Editing a minibinder against a Corynebacterium Panacea domain protein

The target is an antitoxin SocA-like, Panacea domain-containing protein from Corynebacterium, and the sequence used here may be just one domain of it.

Target sequence: MATAAAVSNYILGKLAPGRSLDVVKLQKLLYFCQGWSLAIYGKPLFPEDFEAWRRGPVVKEIYKQHRQMYQVPQGFLFGNASCAEDLEGETTSLTEEERKVVELVVNDYGSLNTFALVDLSHIEGGPWSAVHRADGTPAQISKEAIKAYFDKELARVRRTGQLLP

The binder is a minibinder of 80 residues, which starts as: MESLAKALVEAMKNPKFRAAARKYLKERGYSDQDYYDLLIDGLRIESAPSLEEAEKNASAVVKKNFGSPEEFYKLWREVQ

Predicted starting complex, target first:
Amino acid sequence: MATAAAVSNYILGKLAPGRSLDVVKLQKLLYFCQGWSLAIYGKPLFPEDFEAWRRGPVVKEIYKQHRQMYQVPQGFLFGNASCAEDLEGETTSLTEEERKVVELVVNDYGSLNTFALVDLSHIEGGPWSAVHRADGTPAQISKEAIKAYFDKELARVRRTGQLLP
Amino acid sequence: MESLAKALVEAMKNPKFRAAARKYLKERGYSDQDYYDLLIDGLRIESAPSLEEAEKNASAVVKKNFGSPEEFYKLWREVQ
């Protein structure tokens, strides 16, 4: 099982050279990575939980590392990685299954703009909608709720061949 | 006179303004979520379908977070 930081670093490594990623888009890609890991492999990609914020699911541990940022440049290191050797160790810690899930999400969800991803995370009947409070009070989104939703999405994907709803 | 939408987008892309805006909101009792909302709403202005919609959205964002265009411009001037 990876960490949210290791997955974040892997996502950044998949960008075209010299590109940056909106911090909000990073958070949504993490959410879809977790969802598809739970559905496809029956296990979480990372242990950190999502909170239901007004603008979609957020891993607070990752937010704290980018809160001053608008975009994250390729080469930025989340977690305890402090040099190229640490980054290499982080990125090589992902199993083949874990890398495949991240690549699936990057390939299909990564083409969507930030706001489309936010809207998609708010889908009616989804895990965010189930716990989101109108007053903005953050609530934890359980892995069980995420899995239940993405299990239904996996059945749809097997029927239609389309990852996006 | 520069449009509010253009000014807000430029300010949100400026790291000194982001730090000042975060401090401004913190002094008013903001949460991390409130600042996250400002980032998203500021980014969305560039995606508005028309100049008219961009100006409308910018005006709402400024009123919500800074109270008035005058207060926003005061903060923006102070970091330039």

The site on the target mixes greasy and charged surfaces. Helices supply the hydrophobic V24, F115 and V118, along with K28 and Y63. One loop carries W53, R54 and R55, another runs from R67 to Y70, and G136 and P138 lie in a further loop. The starting binder meets this site mainly through its third helix.

All structures and outcomes here are unverified predictions from a structural model, not measurements. Each design is made from the running best and compared with it, beginning with the starting sequence.

What happens with D37E in the binder's third helix and P49K in the loop after it?

Result: The design ranks far lower and is dropped. Binder D37 originally lies against target R54 and R55, forming a salt bridge with R54, while binder P49 has no consistent contact. The edited binder cannot be placed reliably on the target, so there are no new contacts to interpret and neither edit can be singled out.

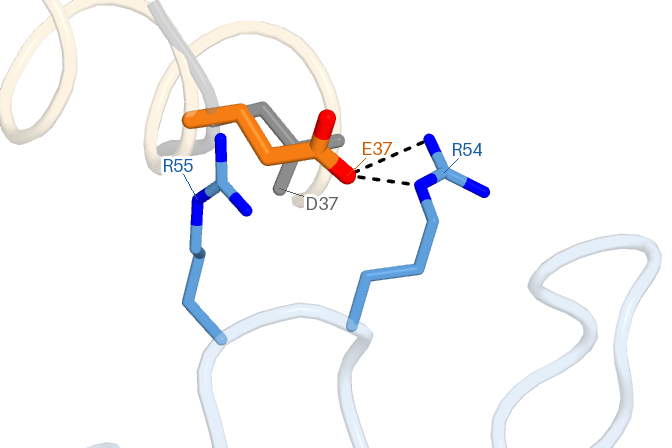
D37E beside target R54 and R55, with the old side chain in gray, the new one in orange and target residues in blue. These views use one predicted model apiece and draw its polar contacts as dashes; the text goes by what most predictions agree on, which may be fewer bonds.

What does Y36F, also in the third helix, do?

Result: It underperforms in silico, and the tyrosine stays. Binder Y36 nestles among target V24, W53, R55, V58 and Y63 and hydrogen bonds to K28. Phenylalanine keeps most of that packing but, lacking the hydroxyl, loses the K28 bond. Its R55 contact goes too, as does the contact between binder K13 and target Y70. The pocket seems to want a polar tip on the ring.

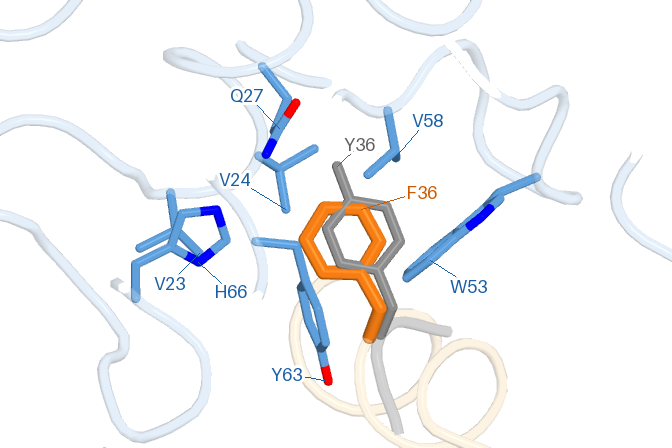
Y36F among target V23, V24, Q27, W53, V58, Y63 and H66.

How about A19E in the binder's second helix?

Result: The edit is predicted to be harmless, but brings no gain and is not kept. Alanine and glutamate both only graze target Q68. Elsewhere, a backbone hydrogen bond to target Y70 appears and some packing against R54 and F115 fades. The position probably lies too near the rim for this new charge to matter.

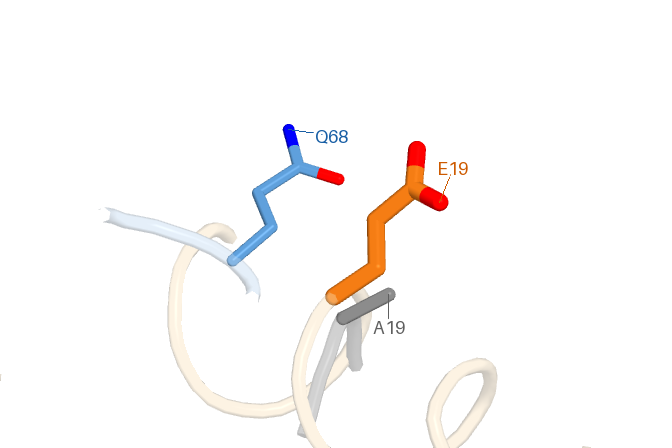
A19E near target Q68.

How does Q33H, early in the third helix, fare?

Result: It ranks far lower and is discarded. Binder Q33 rests against target W53 and R54 and hydrogen bonds to the backbones of R54 and G136. Histidine touches W53 and P138 but makes neither bond, and binder Y36 loses its bond to target K28. New hydrogen bonds to target R67 and Y70 do not compensate. Glutamine's flexible amide likely reaches backbone groups that a rigid ring cannot.

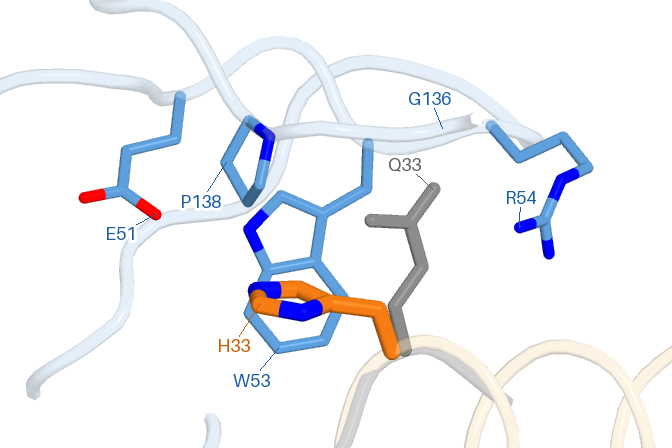
Q33H with target E51, W53, R54, G136 and P138.

What if D37E is paired with S47T, at the far end of the third helix?

Result: The pair is predicted to be very harmful, so neither edit is kept. Binder E37 retains aspartate's contacts, including the salt bridge to target R54, while T47 only brushes the target F115 that serine lay against. These small differences do not explain so large a drop. Both designs containing D37E fare badly, which casts suspicion on the longer acid without isolating it.

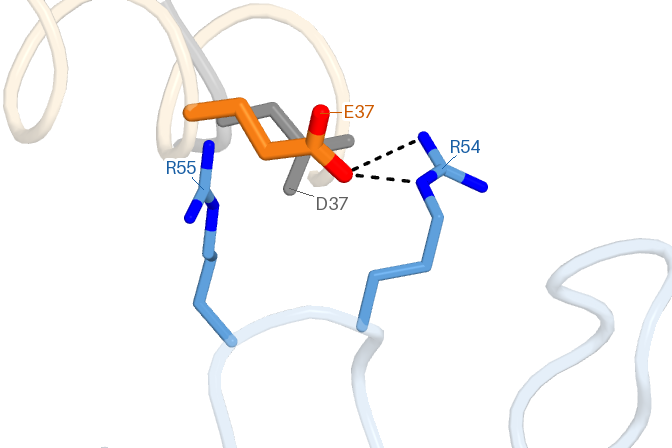
D37E with target R54 and R55.

What comes of combining R18G in the second helix with L43I in the third?

Result: This design outperforms the start in silico and becomes the running best. Binder R18 lay against target Y70, whereas glycine only skims Q68. At binder position 43, leucine touched target Y70 and F115. Isoleucine meets D22, V24, Y70 and T114 and has a backbone hydrogen bond with Y70. Binder M12 also reaches target Y70, and binder Y35 reaches R67. Removing the arginine may let the binder settle differently around this loop, though this design alone cannot divide the credit.

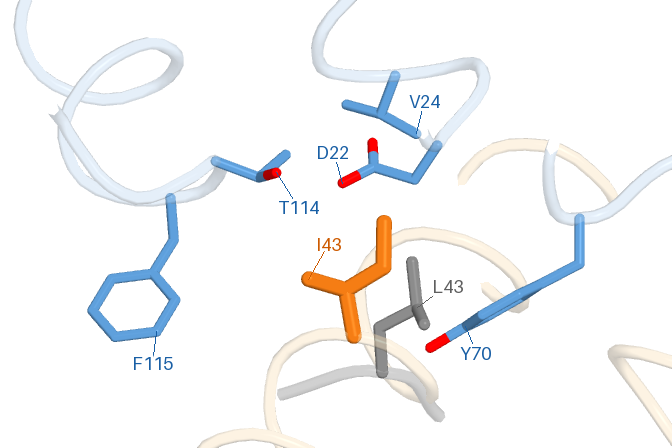
L43I among target D22, V24, Y70, T114 and F115.

What about G18V in the second helix together with Q33Y in the third?

Result: The design ranks far lower and is set aside. Binder V18 makes fuller contact with target Q68 than glycine does. Binder Y33 behaves like the earlier histidine, touching target W53 and P138 while giving up the bonds to the R54 and G136 backbones. That repeated pattern points to the loss of glutamine, although the valine may contribute.

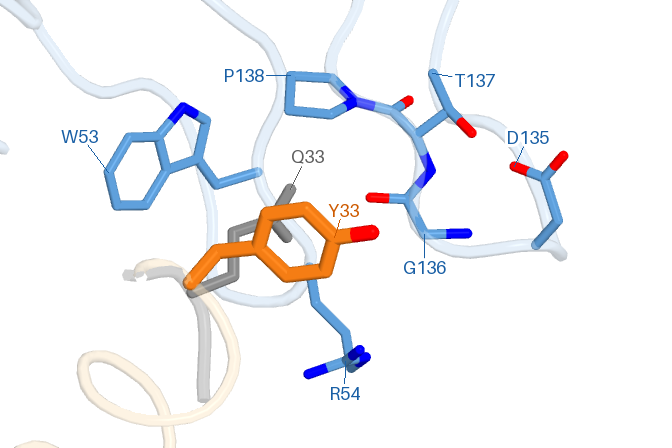
Q33Y with target W53, R54, D135, G136, T137 and P138.

What does a charge reversal, R22E in the second helix, do?

Result: The ranking is essentially unchanged, and arginine stays. Binder R22 sits close to target R67, positive beside positive. Glutamate turns this into a salt bridge and adds a hydrogen bond to target Q68. However, binder K26 now approaches R67, and binder D32 loses a hydrogen bond to target Y63. The gains and losses may simply cancel.

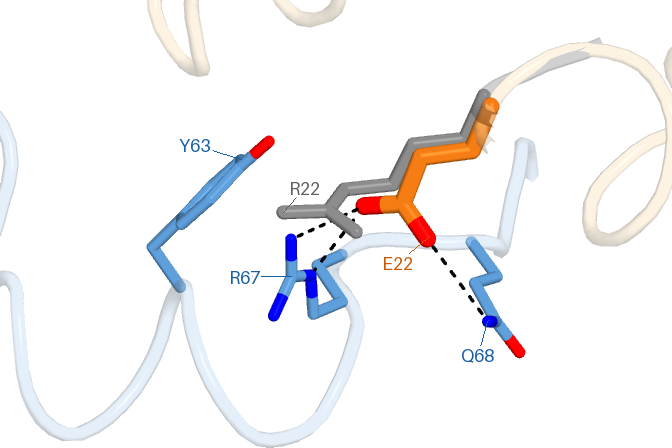
R22E with target Y63, R67 and Q68.

What happens when I43L restores the original residue in the third helix?

Result: The edit is predicted to be helpful, giving a new running best. Binder L43 keeps the contacts with target D22, V24 and Y70, backbone bond included, and trades T114 for F115. Leucine's shape plausibly suits that aromatic neighbor better, and it generally favors helices more than isoleucine does. The binder now differs from the start only by R18G, so that edit accounts for the earlier gain.

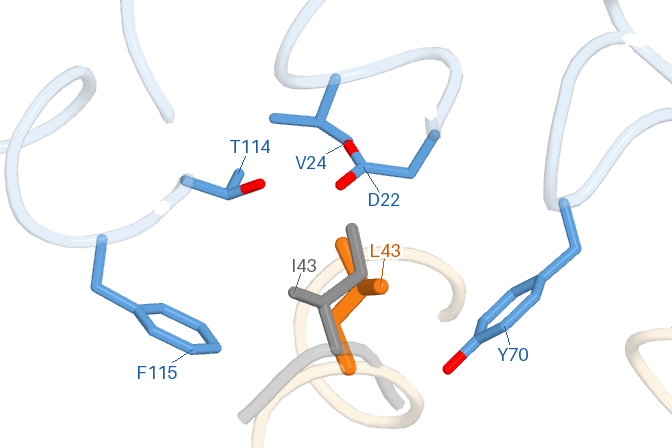
I43L among target D22, V24, Y70, T114 and F115.

How does I40F, in the middle of the third helix, compare?

Result: It ranks higher and is carried forward as the running best. Binder I40 touches target V24 and R55. Phenylalanine keeps both and extends to F115 and V118, while binder L39 gains contact with target M69. The larger ring appears to cover a hydrophobic patch that isoleucine leaves partly open.

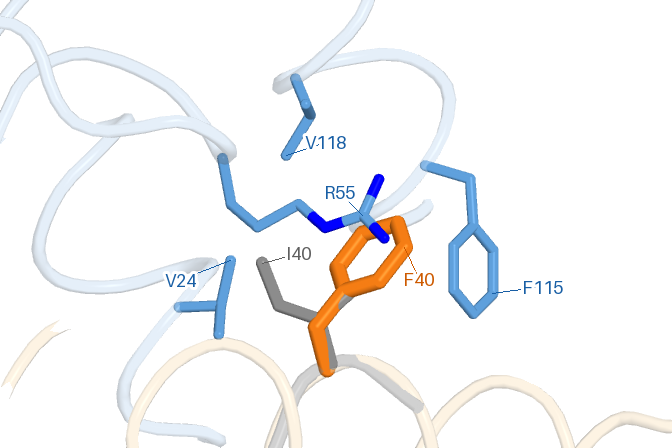
I40F with target V24, R55, F115 and V118.

What is the effect of P15S in the second helix plus S31T in the loop before the third?

Result: The pair is predicted to be harmless, with no benefit, and the running best stands. Binder P15 only grazes target Q68, and serine there has no lasting contact. Neither does serine or threonine at binder position 31. Both edits fall essentially outside the interface, which likely explains the indifference.

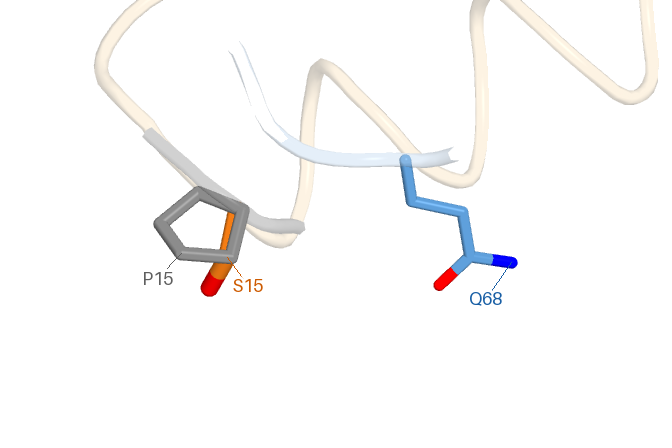
P15S near target Q68.

How do E46Y and S47E, neighbors at the end of the third helix, perform?

Result: They underperform badly in silico and are dropped. In the running best, binder E46 hydrogen bonds to target Y70, which the new tyrosine scarcely reaches. Binder E47 makes more contact with target F115 than serine does, but puts a charge against a greasy ring. Binder G42 and L43 also lose their backbone bonds with Y70. The loosened hold on Y70 is a plausible cause, though the two edits cannot be separated.

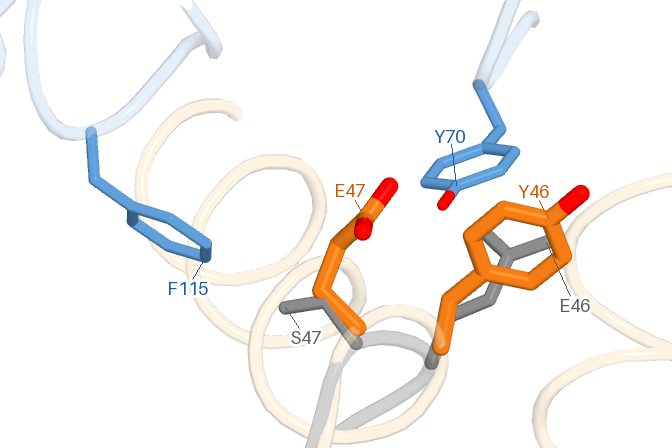
E46Y and S47E with target Y70 and F115.

What does E46N do on its own at that same helix end?

Result: It ranks lower, so glutamate remains. Binder N46 makes only glancing contact with target Y70, and the hydrogen bond is gone. Asparagine is shorter and uncharged. Since tyrosine also misses this bond, glutamate's combination of reach and carboxylate probably matters.

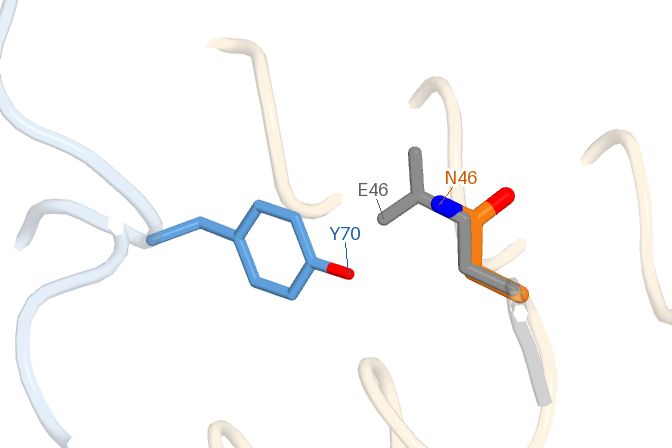
E46N beside target Y70.

What if F40E puts an acid in the middle of the third helix?

Result: The edit is predicted to be very harmful, and phenylalanine is retained. Binder E40 forms a salt bridge with target R55, but it gives up F115 and V118 and sits near the negatively charged target D22. With isoleucine also ranking below phenylalanine, broad hydrophobic coverage seems worth more here than a charge pair.

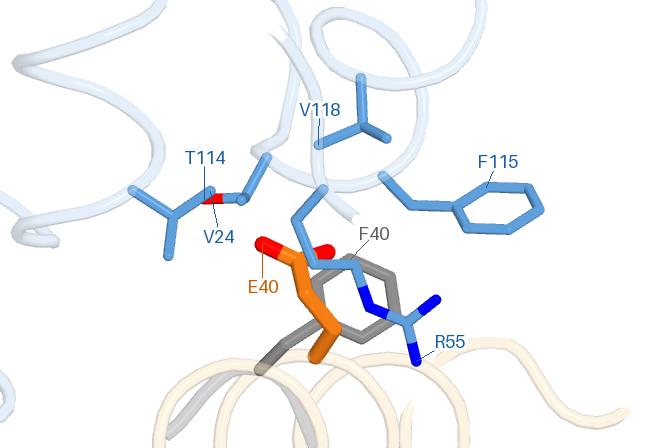
F40E with target V24, R55, T114, F115 and V118.

How does M12Q in the binder's first helix fare?

Result: It ranks about level with the running best and is not adopted. Methionine and glutamine both lie against target Y70. They are similar in length, so this contact may depend more on reach than on greasiness.

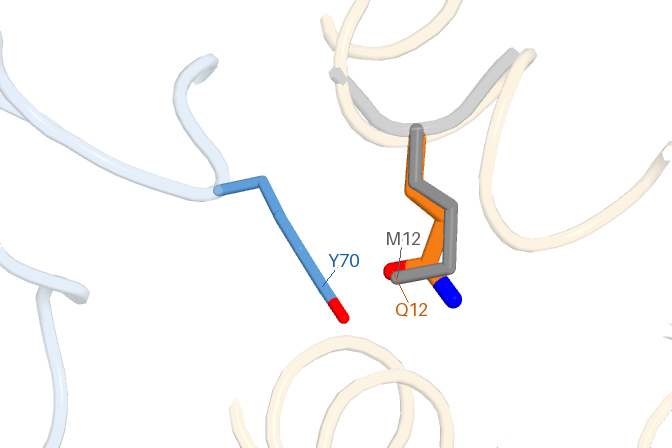
M12Q beside target Y70.

What follows from K13W in the first helix with A19L in the second?

Result: The design ranks far lower and is discarded. In the running best, binder K13 touches target Y70 and binder A19 touches Q68. Neither replacement holds a stable contact, and the binder shifts on the target. Added bulk may disrupt the fit along this loop, but either edit could be responsible, and the earlier glutamate shows that position 19 can take something larger than alanine.

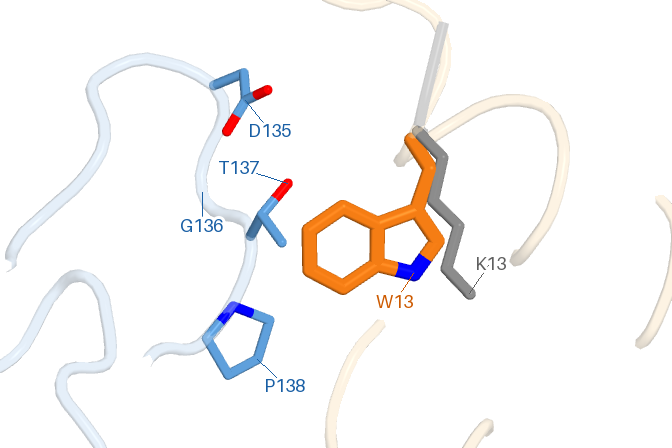
K13W, with the old binder laid onto the new pose, and target D135, G136, T137 and P138.

What about two leucines in the third helix, D32L and Y36L?

Result: The pair underperforms in silico and is not kept. Binder L32 preserves the packing and backbone bond with target Y63 but loses aspartate's additional hydrogen bond. Binder L36 still touches target V24, W53 and Y63, yet loses Q27, R55, V58 and the bond to K28. This agrees with Y36F in suggesting that the pocket prefers tyrosine, although D32L may share the cost.

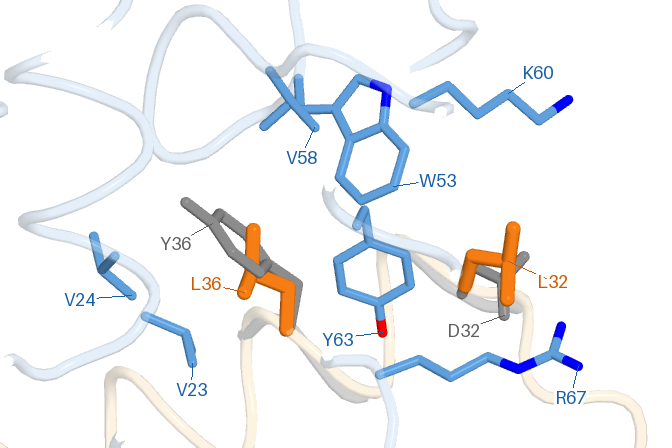
Y36L and D32L with target V23, V24, W53, V58, K60, Y63 and R67.

The best design overall carries just R18G and I40F. It ranks far higher than the start, and its interface is predicted with confidence.

Final sequence: MESLAKALVEAMKNPKFGAAARKYLKERGYSDQDYYDLLFDGLRIESAPSLEEAEKNASAVVKKNFGSPEEFYKLWREVQ

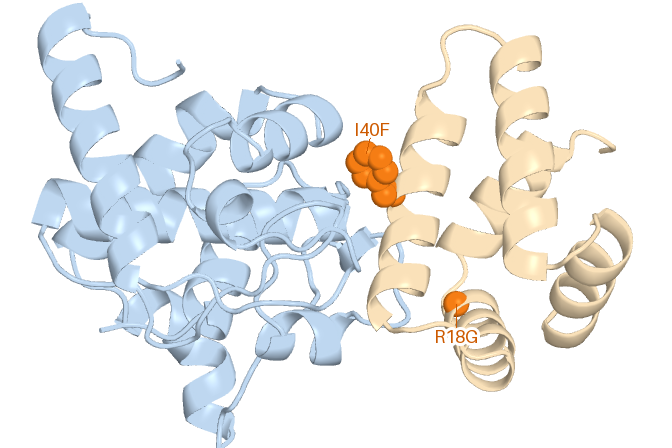
The final complex, with the target in pale blue, the binder in pale orange and the side chains that differ from the start as orange spheres.

For this target, the predictions favor a binder whose third helix carries the interface, with hydrophobic side chains in the middle and well-placed polar groups on either side. Binder position 40 does best with a large aromatic ring that reaches target F115 and V118, and position 43 prefers leucine to isoleucine among target V24, Y70 and F115. Binder position 36 wants tyrosine, whose ring fills the pocket by target W53 and Y63 while its hydroxyl meets K28.

On the polar side, the predictions favor glutamine at binder position 33, bonding to the backbones of target R54 and G136, and glutamate at position 46, bonding to target Y70. Binder D34 and D37 complement the arginines of the target's R54 loop, though neither is tested alone. In the second helix, glycine is preferred to arginine at binder position 18, while the edits tried at 12, 15, 22 and 31, and glutamate at 19, make little difference.

The changes to avoid are a ring at binder position 33, an acid at 40, and losing the hydrogen-bonding groups at 36 or 46. Lengthening binder D37, replacing S47 and adding bulk at both 13 and 19 also look risky, although that evidence comes only from paired edits. A new salt bridge is not enough in itself: neither the one to target R67 nor the one from binder position 40 to target R55 improves the prediction.